# Side-chain replacements in a minibinder against LptC

The target is the LPS export ABC transporter periplasmic protein LptC from Thermodesulfobacterium.

Target sequence: MARFVAILFILSLFLGSNGLSQDFSIVAKDLEYSFYGKEGFLWKLKASFFKRDKEGSFLAEGLNVVSPTKGINISSKRGYYYPKEDKMVFQGNVKLITNDHGEVYTEELIFFPKKNYLFTEREVLVKKKGMMVKGQGMTYQIDQGNFKVQGRAQFQMSL

Starting binder sequence: MTETLIFDDDPDNNVDMIIELNGDKLEIVLINKEDPDEYEIFSLTLDDEDVDDEEEKEEYAKKVLELFLKAKKAAKKLGGKLILEIE

Every structure and binding outcome here is a computed prediction, with no experimental measurement behind it.

1. Does Asp9Tyr weaken or strengthen the binder's predicted grip? It weakens it. In the starting design, this loop aspartate rests against target Arg152 and forms a salt bridge with it. With tyrosine, no reliable bound arrangement emerges. Losing the charge pairing is a plausible cause, and the starting design remains the current lead.

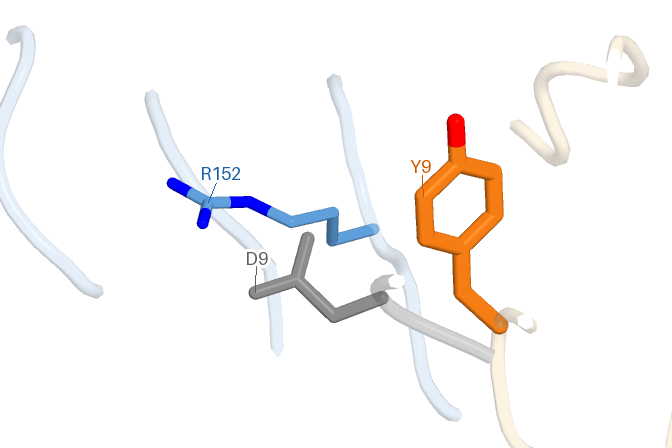
Asp9Tyr laid onto the earlier pose near target Arg152, with the old side chain gray, the new one orange and the target's residue blue. Only one of the repeated predictions is pictured each time, with dashes for its possible hydrogen bonds; some don't hold up in repeat predictions, and the text doesn't count them.

2. If the binder carried Leu21Arg, would its modelled binding get stronger? No, it would weaken. Leu21, on the binder's second strand, touches target Met131 and Phe147, while its backbone hydrogen-bonds to target His101 and Phe147. The arginine variant cannot be placed with confidence, probably because a long, charged side chain suits those nonpolar neighbors poorly. Leucine stays.

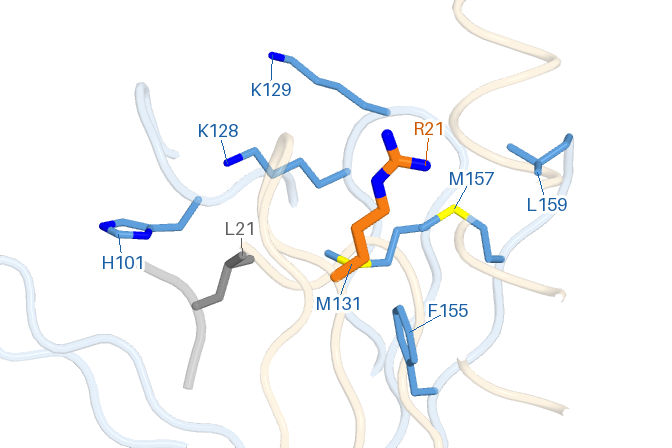
Leu21Arg laid onto the earlier pose, with target residues including His101, Lys128, Met131 and Phe155.

3. Does Ala61Val make the binder stick better? No, predicted binding gets worse. Ala61, in the binder's first helix, only grazes target Leu159, and the valine variant has no dependable pose. A branched side chain may crowd this spot or sit less well in a helix, though the contacts cannot settle the matter. Alanine is kept.

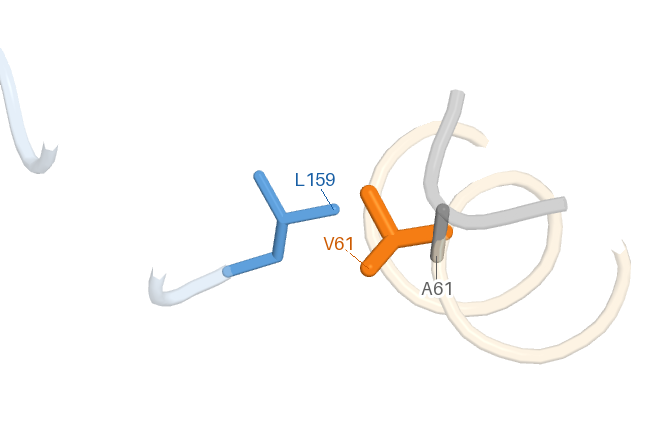
Ala61Val laid onto the earlier pose beside target Leu159.

4. What is the net effect of Ile18Gln? Essentially none is predicted. On the binder's second strand, isoleucine brushes target Val149 and Gln150, whereas glutamine settles against Gln150. The position seems to accept polar and nonpolar side chains alike, and the closer contact brings no evident benefit. The current lead is unchanged.

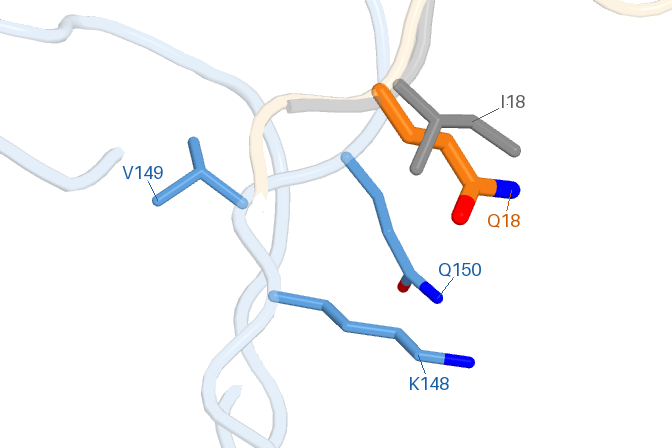
Ile18Gln with target Lys148, Val149 and Gln150.

5. Tighter or looser after Tyr60Lys? Neither, according to the prediction. Tyr60, in the binder's first helix, lies against target Met157 and Leu159, while lysine only just reaches Leu159. Elsewhere, binder Asp50 gains a salt bridge to target Lys129, and binder Leu26 loses contact with target Met131. These changes may offset one another, and the replacement is not carried forward.

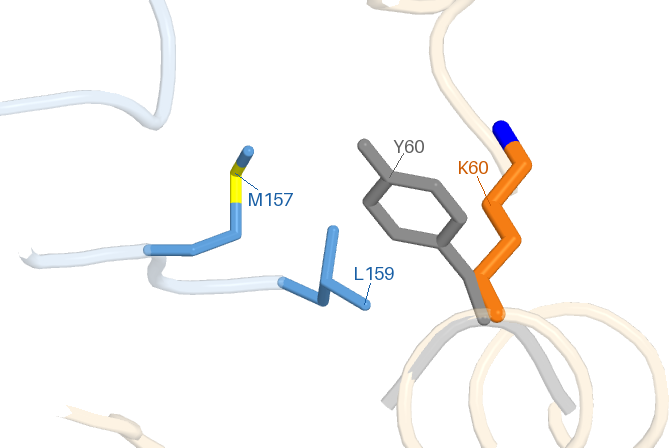
Tyr60Lys with target Met157 and Leu159.

6. Does Lys57Phe hurt binding? Yes, binding is expected to suffer. Lys57, also in the binder's first helix, makes only glancing contact with target Leu159, and the phenylalanine variant yields no trustworthy complex. So slight a contact does not explain the loss, although removing a charge from a glutamate-rich helix could unsettle the binder itself. Lysine stays.

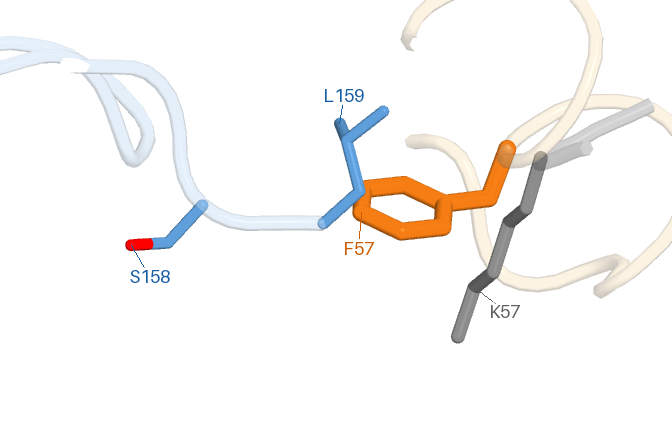
Lys57Phe laid onto the earlier pose near target Ser158 and Leu159.

7. Does Ile19Asp strengthen or weaken the modelled grip? It weakens it. Ile19, on the binder's second strand, nestles against target Val133 and Ala153 and pairs its backbone with target Val149. With aspartate, the binder's placement becomes uncertain. Burying a carboxylate among nonpolar groups is probably costly, and aspartate is also a poor strand former. Isoleucine is retained.

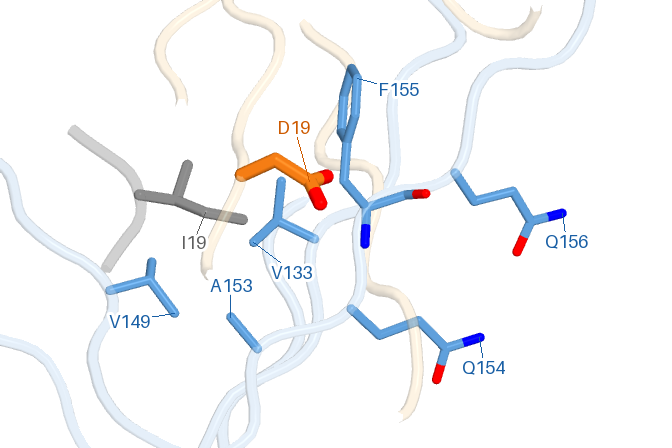
Ile19Asp laid onto the earlier pose, with target residues including Val133, Val149, Ala153 and Phe155.

8. If the binder carried Phe68Met, would binding get stronger? Yes, it is predicted to. From the binder's first helix, phenylalanine contacts target Phe155, while methionine reaches both Phe155 and Met157. Binder Leu46 and Ala61 also come to rest on target Met157 and Leu159 respectively, and the backbone of binder Gly23 gains a hydrogen bond to target His101. A flexible nonpolar chain may fit this surface better than a rigid ring. This variant becomes the current lead.

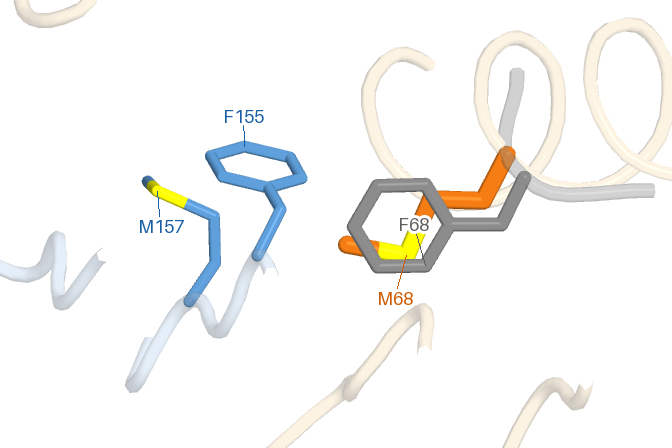
Phe68Met with target Phe155 and Met157.

9. Does Met68Val make the binder stick better? No, computed binding is worse. Valine scarcely reaches target Phe155 and loses Met157. Along the binder's first strand, Thr2 and Phe7 lose hydrogen bonds to target Ser158 and Ala153, and Thr4 parts from target Gln154. All three residues tried at position 68 are nonpolar, so reach and flexibility probably set methionine apart. The current lead keeps Met68.

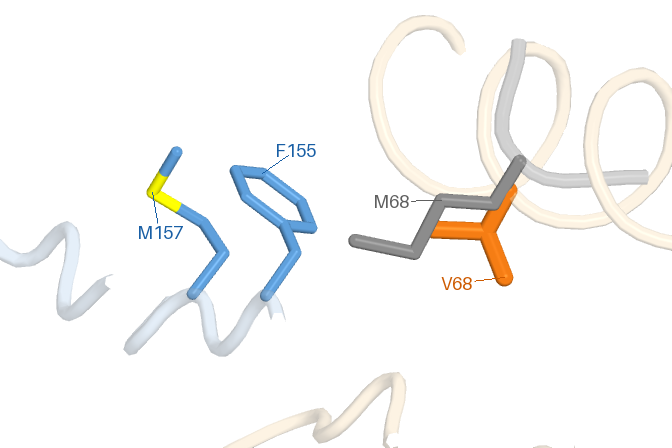
Met68Val with target Phe155 and Met157.

10. What is the net effect of giving the current lead Leu26Val? A large gain in predicted binding. On the binder's third strand, valine touches target Met131 and Phe155, just as leucine does. Binder Leu44 now meets target Phe155 too, while binder Thr2 loses its hydrogen bond to target Ser158. The contacts hardly account for so large a gain, but valine favors strands, and its smaller size may let neighbors settle closer. Val26 joins Met68 in the current lead.

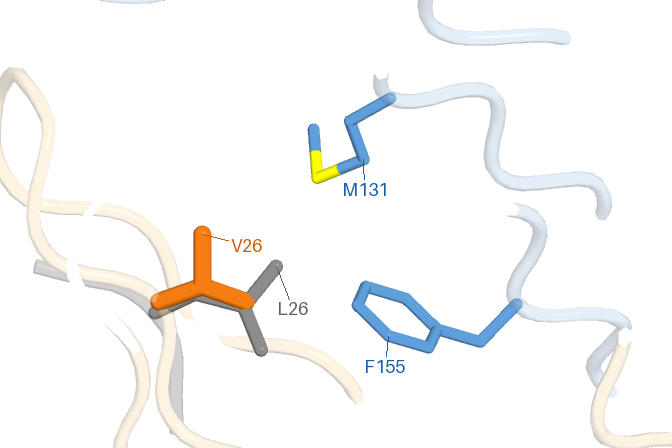
Leu26Val with target Met131 and Phe155.

11. Tighter or looser after Met1Ile? Neither, really, in the prediction. Either residue opens the binder's first strand with a backbone hydrogen bond to the backbone of target Leu159. That bond needs no particular side chain, which probably explains the indifference. Methionine stays.

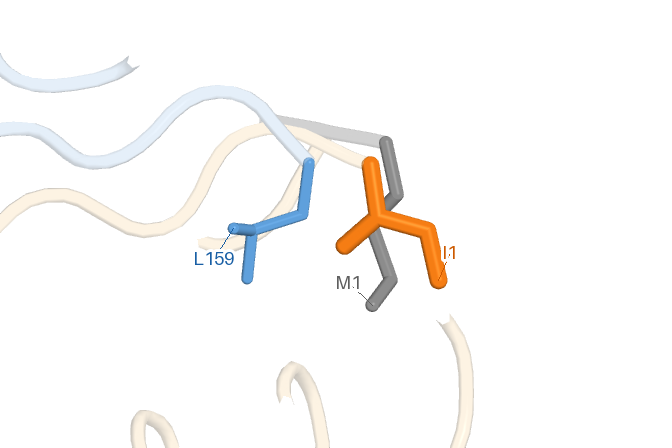
Met1Ile with target Leu159.

12. Does Leu46Gly hurt binding? Yes, modelled binding suffers badly. From a binder loop, leucine lies across target Lys128, Met131 and Met157, whereas glycine holds no lasting contact. Binder Gly23, Asp24 and Leu44 also lose their links to target His101, Lys128 and Phe155 respectively, and new contacts from binder Thr2, Ile18 and Glu20 do not compensate. Leucine appears to anchor the whole neighborhood, and it is retained.

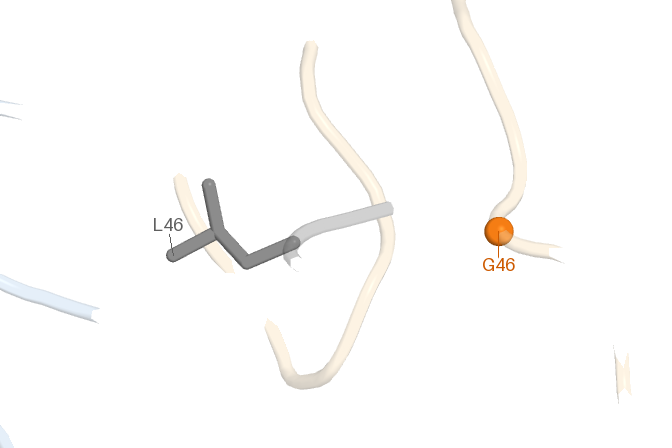
Leu46Gly with the old binder laid onto the new pose and no target residue close enough to be drawn.

13. Does Glu49Gly weaken or strengthen the grip? Neither, the predicted grip is essentially unchanged. This binder loop glutamate leans on target Lys129, and glycine gives up that contact, while binder Ile18 gains one with target Gln150. Unlike nearby Leu46, this side chain seems dispensable, perhaps because its contact is exposed to water. The current lead stands.

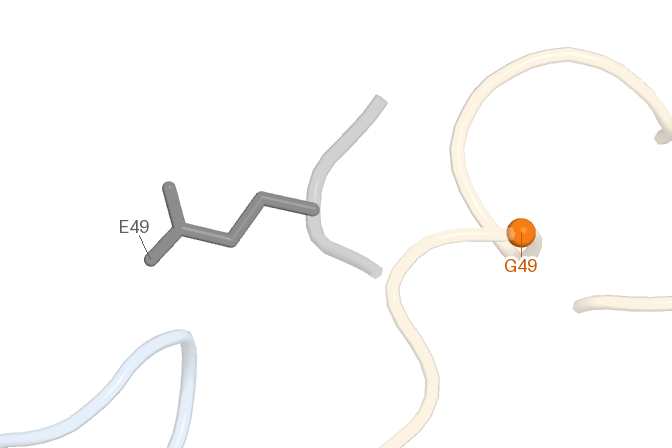
Glu49Gly with the old binder laid onto the new pose and no target residue near enough to show.

14. If the binder carried Leu21Ile, would binding get stronger? No, it is expected to stay about the same. Isoleucine preserves the second strand's contacts with target Met131 and Phe147, including the backbone bond to Phe147, and also touches target His101. Set beside the arginine variant, this suggests that nonpolar character matters more here than exact branching. Leucine remains.

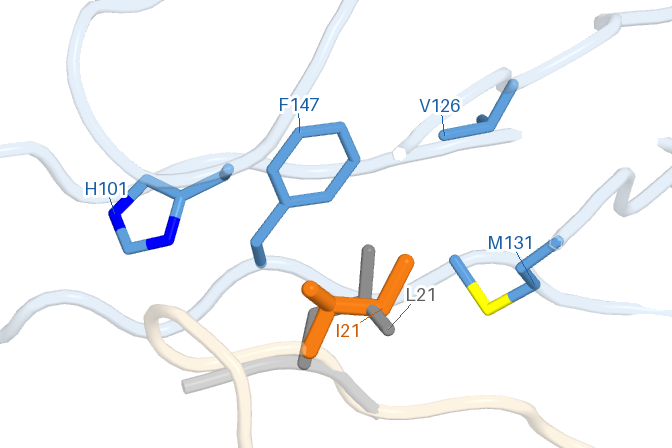
Leu21Ile with target His101, Val126, Met131 and Phe147.

15. Does Asp16Thr make the binder stick better? No, it makes predicted binding far worse. Asp16, on the binder's second strand, only skims target Gly151 and Arg152, yet the threonine variant has no credible bound pose. Those light contacts do not explain the loss. Aspartate might support the preceding binder loop or supply useful negative charge near the target arginine, and it is kept.

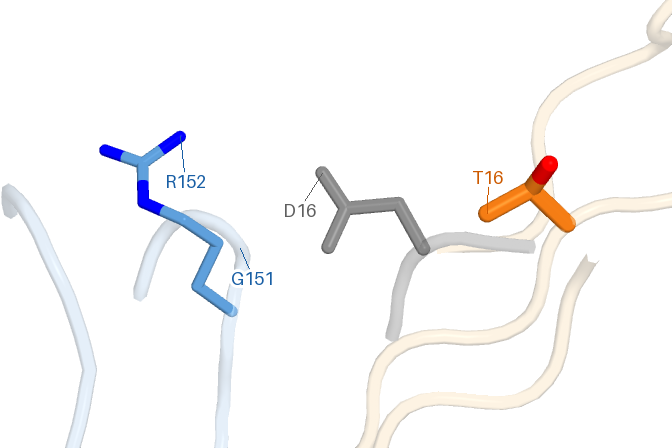
Asp16Thr laid onto the earlier pose near target Gly151 and Arg152.

16. What is the net effect of Phe7Glu? A large gain in computed binding. On the binder's first strand, both residues lie against target Arg152 and pair their backbone with target Ala153. Elsewhere, binder Thr2 regains its hydrogen bond to target Ser158, binder Leu21 meets target Lys128, and binder Asn22 bonds to the backbone of target Gln144. Glutamate plausibly complements the arginine's positive charge, although no salt bridge between them appears. The replacement is carried forward.

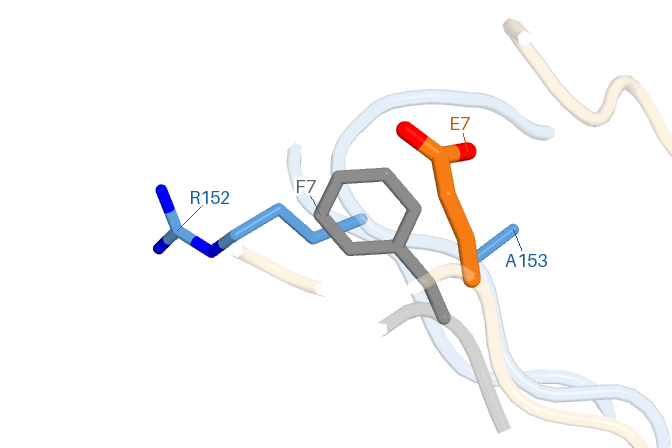
Phe7Glu with target Arg152 and Ala153.

The best design overall is Phe7Glu+Leu26Val+Phe68Met, which has a confidently modelled interface and is predicted to bind far better than the starting design.

Final binder sequence: MTETLIEDDDPDNNVDMIIELNGDKVEIVLINKEDPDEYEIFSLTLDDEDVDDEEEKEEYAKKVLELMLKAKKAAKKLGGKLILEIE

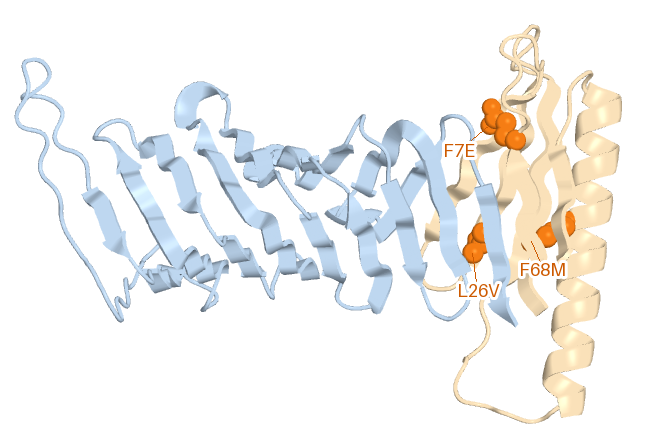
The whole final complex, with the target pale blue, the binder pale orange and the side chains of Phe7Glu+Leu26Val+Phe68Met as orange spheres.

What, then, does this target want from a binder? The predictions favor backbone pairing along two binder strands, with positions 1, 3, 5 and 7 bonding to target Leu159, Met157, Phe155 and Ala153, and positions 19 and 21 to target Val149 and Phe147. They also favor well-fitted nonpolar side chains against target Met131, Val133, Phe147, Phe155 and Met157. On the binder, that means isoleucine at 19, leucine or isoleucine at 21, compact valine at 26, leucine at 46 and flexible methionine at 68.

Near target Arg152, the predictions favor acidic binder residues at 7, 9 and 16, even though neither aspartate is a firm contact in the final complex. Binder positions 1, 18, 49 and 60 each tolerate the one replacement tried. The changes to avoid in the binder, as modelled, are introducing charge at 19 or 21, stripping the side chain from 46, shortening 68 to valine, trading the aspartates at 9 and 16 for neutral residues, and placing phenylalanine at 57 or valine at 61.